# Antibody side chains at the surface of a DUF4936 protein

The surface covered by this antibody Fv combined short stretches of strand, neighbouring loops and a charged helical edge. It belonged to a DUF4936 domain-containing protein from Betaproteobacteria. All structures and binding effects described here were predicted by computation, and none was measured.

Target sequence: MPADDSSLKHYFIYYRIRDGVDVDDAHASVRNMQLALGKMTGVVGRLFVRDHEDTTWMEVYDGVADTGAFEQALREGVGQHGLEGIIQPGSARHMECFVECV

Starting Fv: VH: QVQLQQSGPRLVRPSQTLSLTCAISGDSVSKQYVSWSWIRQSPSRGLEWLGRTYYQEGWQNDYAVSVKSRITVNPDTSRNQFTLQLNSVTPEDTALYYCARYSPKDPFLSYYFDYWGQGTLVTVSS VL: QSALTQPASVSGSPGQSITISCTGTSSDVGSTSYVSWYQQHPDKAPKVLLYEVSKRASGVSSRFSGSKSGNTASLTISGLQAEDQADYHCSSVGSSNTWVFGGGTKLTVL

The two are predicted to dock like this:
């Protein structure tokens, strides 16, 4: 049976960046993590900012088949690139996982 | 909707361990992106944050430097509660103890202590 | 001790405006937007009024407003009412995912 495209997972990770962080450095850190993650997993990440408010960022990862391997690689990439340090103190990276409506 | 109900002894002798419990209803102690804190209040110090527990790839803790050597905050998922243990207490630990949730608010993911327990007055004396 | 400094007490008459100050350092107040204010009536737990310096929590009257200048955050209560008589606490983020509070301010109405 061919794989159902609706079985692929799509990850949306969002957070507020910390006051006083160098925005260009934070942006580069996230993009460098996304590049490394893409080489490891084949999943290309994108990075967005909220349209009317520029401190809320969203990472998007589409079409993930092996969710266990991807989540582990993402977790490791977050740690290796210090991404917990660029967000609002005491907060977290929020992750939501969706499947495409068919 | 969320309620935090505290329990524990009101009198503790110096050098003993202070133990308090915070039972949670309307939420889960393992809920993602929130954390569960103990905060105490005394006339001389006002409100003082002590420590927290939260679930992120396993259970995590952060503790105030002033009590870090003596404090443990533990979750109990089976009873949906979390506890404070403060070792080697002195009369300086006499205070009104609160548990509280630290939670994000949409749409800007702002965080504050939104639900608090009723408070437990603990006296440390001989 | 990096506790935030508040006046021990303030007073005002019904209908007046009062301001409560909360002074810290550049690291907890001056360079951040993480100041919150909590109201505490006698024998009750604190309840959030403001967060991020000036934003009101849900259900909080517009009579409560906040601001910050330098290392001092301020809570202003306009149109004082009897039920505003309470203790008021400011807070901010401390080092490495810790929190700091002010010593509290007792507001007396009349």
């Amino acid at each position: 049976m061919p794989a159902d495209d609706s079985s692929l997972k799509h990850y949306f990770i969002y957070y507020r960046i910390r006051d006083g962080v160098d925005v260009d450095d934070a942006h580069a850190s996230v993009r460098n993590m996304q590049l490394a993650l893409g080489k490891m997993t084949g999943v290309v990440g994108r990075l967005f900012v909220r349209d009317h408010e520029d401190t809320t960022w969203m990472e998007v990862y589409d079409g993930v088949a092996d969710t266990g391997a991807f989540e582990q690689a993402l977790r490791e990439g977050v740690g290796q690139h210090g991404l917990e340090g660029i967000i609002q103190p005491g907060s977290a990276r929020h992750m939501e996982c969706f499947v495409e409506c068919v | 909707q969320v309620q935090l109900q505290q329990s524990g002894p009101r009198l503790v002798r110096p050098s003993q361990t202070l133990s308090l419990t915070c039972a949670i209803s309307g939420d889960s102690v393992s809920k993602q992106y929130v954390s569960w804190s103990w905060i105490r209040q005394s006339p001389s110090r006002g409100l003082e944050w002590l420590g927290r527990t939260y679930y992120q790839e396993g259970w995590q803790n952060d503790y105030a430097v002033s009590v870090k050597s003596r404090i443990t905050v533990n979750p109990d998922t089976s009873r949906n509660q979390f506890t404070l243990q403060l070792n080697s207490v002195t009369p300086e630990d006499t205070a009104l103890y609160y548990c509280a949730r630290y939670s994000p608010k949409d749409p800007f993911l702002s965080y504050y202590f939104d639900y608090w327990g009723q408070g437990t007055l603990v006296t440390v004396s001989s | 001790q990096s506790a935030l400094t508040q006046p021990a007490s303030v007073s005002g008459s019904p209908g007046q405006s009062i301001t409560i100050s909360c002074t810290g350092t550049s690291s907890d107040v001056g360079s951040t937007s993480y100041v919150s204010w909590y109201q505490q009536h006698p024998d009750k737990a604190p309840k959030v009024l403001l967060y991020e310096v000036s934003k009101r929590a849900s259900g909080v009257s517009s009579r409560f407003s906040g601001s910050k200048s330098g290392n001092t955050a301020s809570l202003t209560i306009s149109g004082l009412q009897a039920e505003d008589q309470a203790d008021y606490h400011c807070s901010s983020v401390g080092s490495s995912n810790t929190w700091v509070f002010g010593g509290g301010t007792k507001l007396t109405v009349l």

Antibody residues are marked HC or LC for the heavy or light chain and numbered sequentially along each, without an antibody numbering scheme. Initially, CDR-H3 lay against the target's strands, CDR-H2 reached its helical residues, and the light chain covered the loops around target Asp19 and Pro89. Each design was compared with the template, the best design up to that point.

## HC Leu109→Phe

Predicted binding was weaker with HC Leu109→Phe in CDR-H3. The leucine had nestled against target Tyr14, Tyr15, Arg16 and His94. The variant could not be placed reliably, so a poor fit of the larger, flat ring was only an inference.

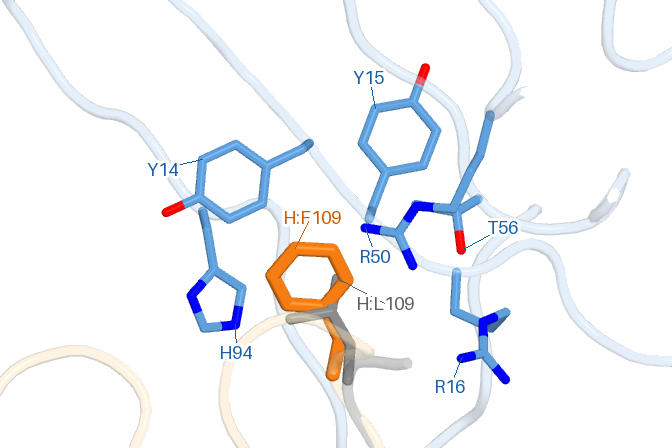
HC Leu109→Phe, with the old side chain gray, the new one orange and target residues, including Tyr14, Arg16 and His94, blue. Throughout, dashed lines are the polar contacts of just the one model drawn; the description keeps to bonds found in a majority of the models.

## HC Tyr33→Gln

HC Tyr33→Gln, in CDR-H1, was predicted to be very harmful. Tyrosine had rested against target Arg93 and His94 while hydrogen-bonding to the Met95 backbone. No dependable pose emerged for glutamine, which can form hydrogen bonds but lacks the ring's breadth and rigidity.

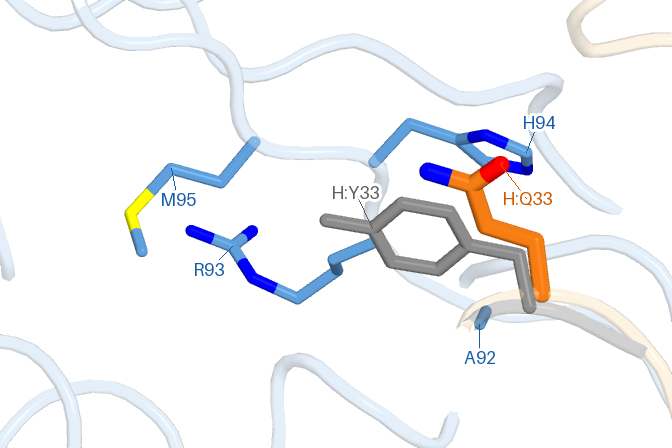
HC Tyr33→Gln laid onto the template's pose, beside target Arg93, His94 and Met95.

## HC Pro107→Asn

With HC Pro107→Asn, predicted binding became stronger, and this design became the template. The backbone hydrogen bond from this CDR-H3 position to target Arg50 persisted, and neighbouring HC Phe108 now leaned on the same arginine. Removing proline's constraint may have let the loop settle more comfortably.

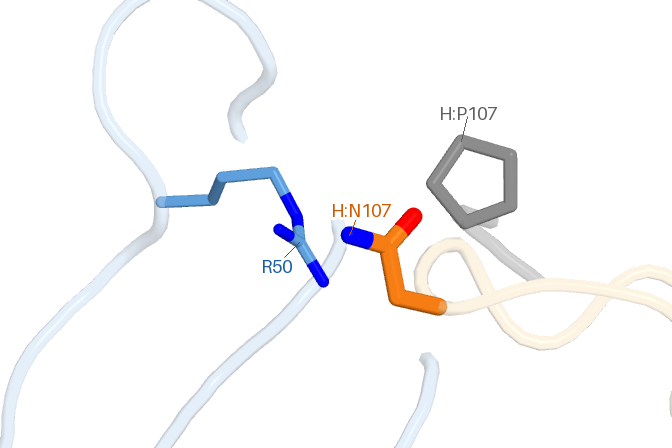
HC Pro107→Asn beside target Arg50.

## HC Leu109→His

HC Leu109→His weakened predicted binding. Histidine touched target Arg16 and Glu53 and made a backbone hydrogen bond to Arg16, but gave up leucine's contacts with Tyr14, Tyr15 and His94. HC Phe108 picked up target Tyr14, while both it and HC Asn107 lost target Arg50. The polar ring apparently rearranged the loop's contacts unfavorably.

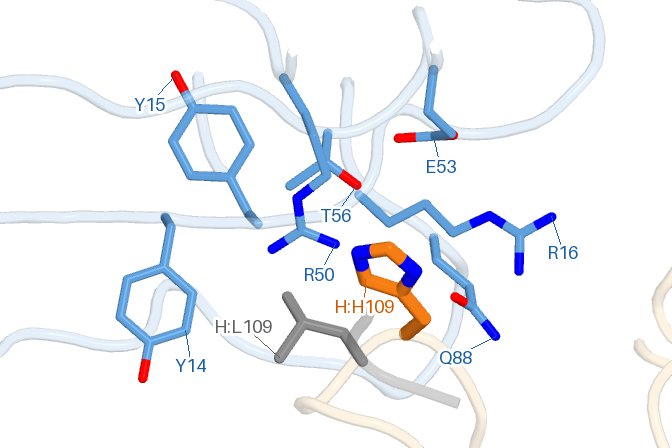
HC Leu109→His among target Tyr14, Tyr15, Arg16, Arg50 and Glu53.

## LC Gly94→Thr

The CDR-L3 change LC Gly94→Thr was predicted to be helpful and was carried forward. Glycine had made no lasting target contact, and threonine only grazed target Pro89. Elsewhere, LC Ser33 gained a backbone hydrogen bond to target Gln88, and framework LC Lys68 formed a salt bridge with target Asp19. The less flexible threonine may have acted indirectly, by steadying the light-chain loops.

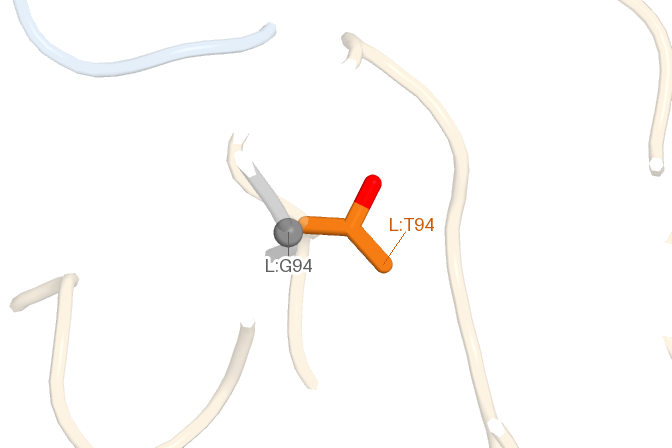
LC Gly94→Thr, with no target residue near enough to be drawn.

## HC Leu109→Tyr

Predicted binding was much weaker after HC Leu109→Tyr. Like histidine, tyrosine contacted target Arg16 and Glu53, with a backbone hydrogen bond to Arg16, and abandoned Tyr14, Tyr15 and His94. HC Phe108 reached target His94 but lost its bond to Arg16, and the loop's hold on Arg50 disappeared. The long ring probably could not occupy leucine's niche.

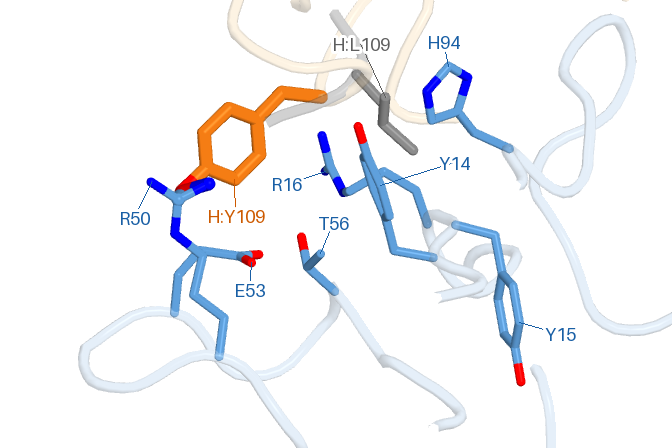
HC Leu109→Tyr with target Tyr14, Arg16, Arg50, Glu53 and His94.

## HC Arg52→Tyr

In CDR-H2, HC Arg52→Tyr was predicted to be very harmful. Arginine had merely brushed target Gly90, and tyrosine found no consistent partner. LC Tyr34 gained contact with target Ser91, but LC Trp99 left target Gly90 and the LC Lys68 salt bridge broke. The arginine may therefore have helped position the light chain.

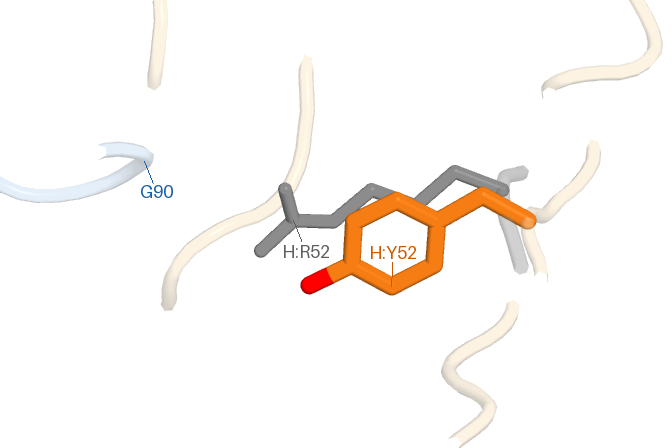
HC Arg52→Tyr near target Gly90.

## HC Phe108→Asn

HC Phe108→Asn gave stronger predicted binding and joined the template. Asparagine preserved the backbone hydrogen bond to target Arg16 but lost the ring's contact with Arg50. The contacts did not explain the gain, although a small polar residue might suit these charged surroundings.

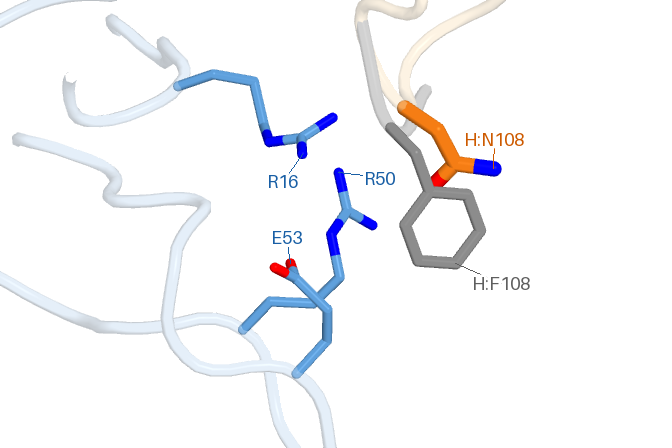
HC Phe108→Asn with target Arg16, Arg50 and Glu53.

## LC Val93→Gln

LC Val93→Gln made predicted binding far weaker. This CDR-L3 valine had sat against target Pro89, a pairing of compact nonpolar side chains. The variant's placement was uncertain, but a longer, polar glutamine was plausibly a poor partner for the proline ring.

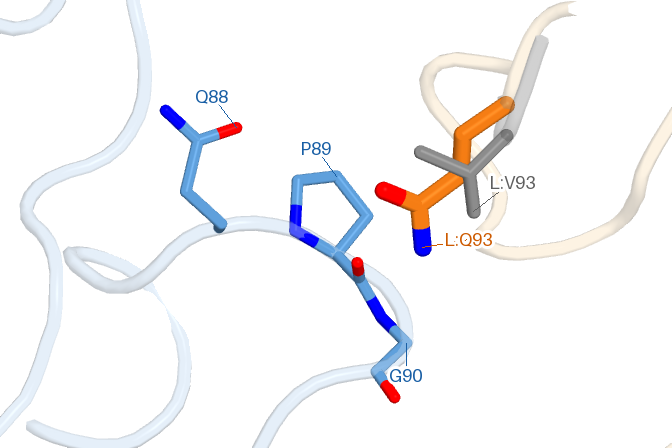
LC Val93→Gln superimposed on the template's pose, near target Gln88, Pro89 and Gly90.

## HC Glu57→Asp

HC Glu57→Asp was predicted to be harmless, but offered no clear gain, so the template kept glutamate. Both acids lay against target Arg75 and formed a salt bridge with it, suggesting that this part of CDR-H2 could accommodate a shorter reach.

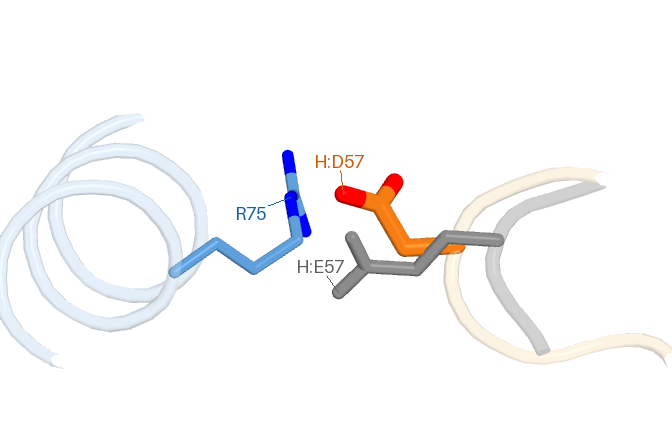
HC Glu57→Asp beside target Arg75.

## LC Ser33→Lys

Weaker predicted binding followed LC Ser33→Lys in CDR-L1. Serine had made backbone hydrogen bonds to target Asp19 and Gln88, and its hydroxyl also bonded to Asp19. Lysine kept only the backbone bond to Asp19, and HC Gln56 lost its hydrogen bond to target Glu84. A well-placed hydroxyl seemed to matter more than a complementary charge.

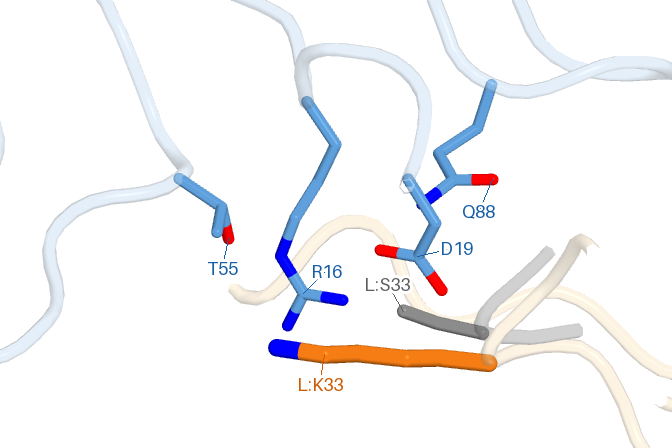
LC Ser33→Lys with target Arg16, Asp19 and Gln88.

## HC Leu109→Phe on the later template

Repeated with asparagines at HC positions 107 and 108 and threonine at LC position 94, HC Leu109→Phe was again predicted to be harmful. This time the ring could be placed: it retained target Tyr14 and Arg16 and reached Thr56, but lost Tyr15 and His94. Hydrophobicity alone apparently could not replace leucine's branched shape.

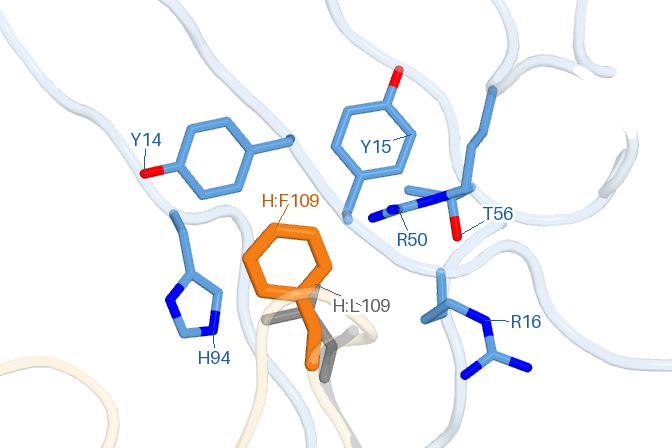
HC Leu109→Phe among target Tyr14, Tyr15, Arg16, Thr56 and His94.

## HC Glu57→Pro

Predicted binding was essentially unchanged by HC Glu57→Pro, which was not adopted. Proline made no persistent target contact, giving up both the packing and the salt bridge with target Arg75. That ion pair probably contributed little, as often happens when water competes for the charges.

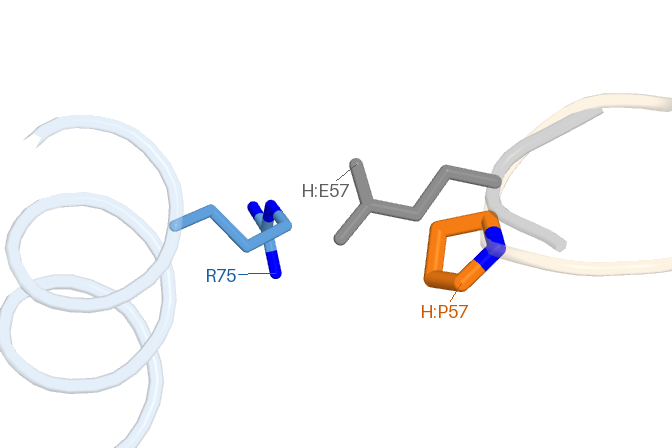
HC Glu57→Pro near target Arg75.

## HC Tyr33→Leu

HC Tyr33→Leu left predicted binding much weaker. Leucine still touched target His94, as tyrosine did in this template, but had no hydroxyl to offer the Met95 backbone. Nonpolar contact by itself seemed insufficient.

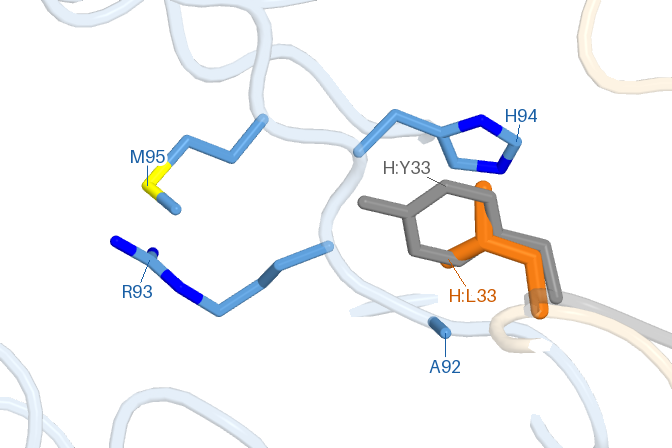
HC Tyr33→Leu beside target His94 and Met95.

## HC Tyr33→Asn

The change HC Tyr33→Asn was also predicted to be very harmful. Asparagine touched target His94 and hydrogen-bonded to it, yet the bond to Met95 was gone. Taken with glutamine and leucine, this suggested that the site needed tyrosine's combination of a broad ring and a far-reaching hydroxyl.

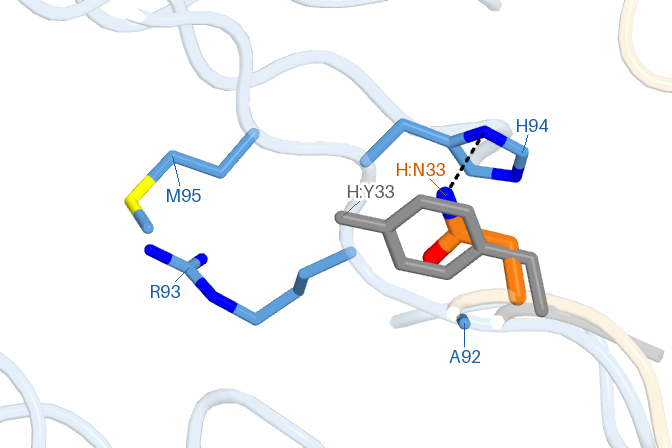
HC Tyr33→Asn with target Ala92, Arg93, His94 and Met95.

## LC Trp99→Gln

With LC Trp99→Gln in CDR-L3, predicted binding was weaker. The indole had covered target Gly90, whereas glutamine made no stable contact, and the bond between HC Gln56 and target Glu84 was lost. Glycine leaves its backbone exposed, which probably suited a large, flat partner.

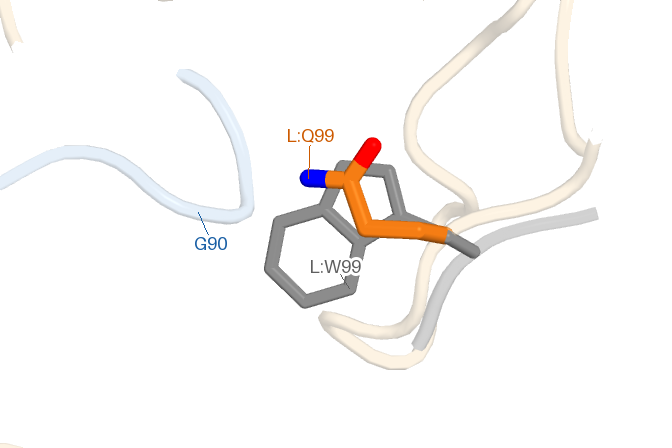
LC Trp99→Gln beside target Gly90.

## LC Ser31→Phe

LC Ser31→Phe, in CDR-L1, was predicted to be severely harmful. Serine had only skimmed target Arg18, Asp19 and Gln88. A bulky hydrophobic ring may have crowded this polar rim, though without a trustworthy pose the cause remained uncertain.

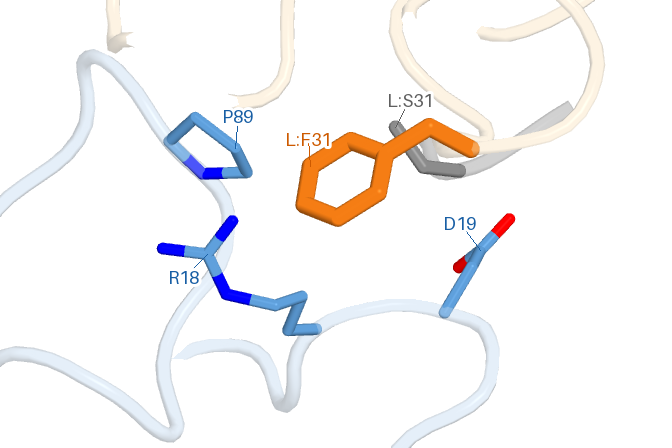
LC Ser31→Phe laid onto the template's pose, near target Arg18, Asp19 and Pro89.

## HC Pro107→Asn/HC Phe108→Asn/LC Gly94→Thr

The best design overall carried HC Pro107→Asn/HC Phe108→Asn/LC Gly94→Thr. Its predicted binding was much stronger than that of the starting Fv. In its confidently modelled interface, HC Asn107 also lay against target Tyr14, and LC Thr32 hydrogen-bonded to target Gln88.

Final Fv: VH: QVQLQQSGPRLVRPSQTLSLTCAISGDSVSKQYVSWSWIRQSPSRGLEWLGRTYYQEGWQNDYAVSVKSRITVNPDTSRNQFTLQLNSVTPEDTALYYCARYSPKDNNLSYYFDYWGQGTLVTVSS VL: QSALTQPASVSGSPGQSITISCTGTSSDVGSTSYVSWYQQHPDKAPKVLLYEVSKRASGVSSRFSGSKSGNTASLTISGLQAEDQADYHCSSVTSSNTWVFGGGTKLTVL

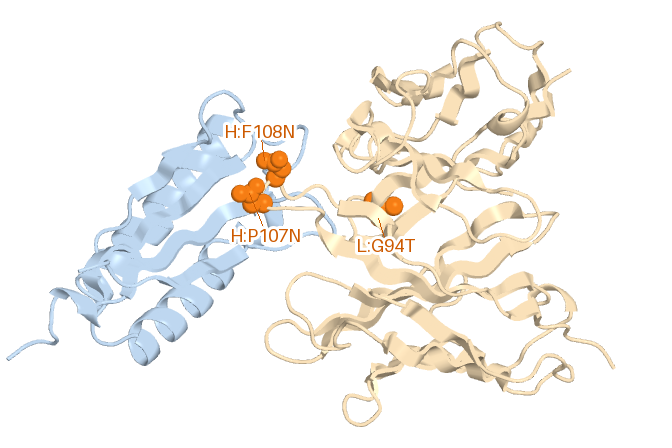
The whole final complex, with the target pale blue, the binder pale orange and the side chains that differ from the start as orange spheres.

## What the predictions favored

Along the target's strands, the predictions favored leucine at HC 109, fitted against target Tyr14, Tyr15, Arg16 and His94, and tyrosine at HC 33, spanning target His94 and the Met95 backbone. Asparagine suited HC 107 and 108, where backbone bonds to target Arg50 and Arg16 were preserved.

Over the loops, they favored compact LC Val93 against target Pro89, broad LC Trp99 over target Gly90, and the LC Ser33 hydroxyl beside target Asp19. HC Arg52 and LC Thr94 mattered despite little direct contact, perhaps as supports. HC 57 tolerated even the loss of its salt bridge.

The changes to avoid, by these predictions, were aromatic rings at HC 109, smaller substitutes for HC Tyr33, tyrosine at HC 52, glutamine at LC 93 or 99, and bulky replacements for the serines at LC 31 and 33.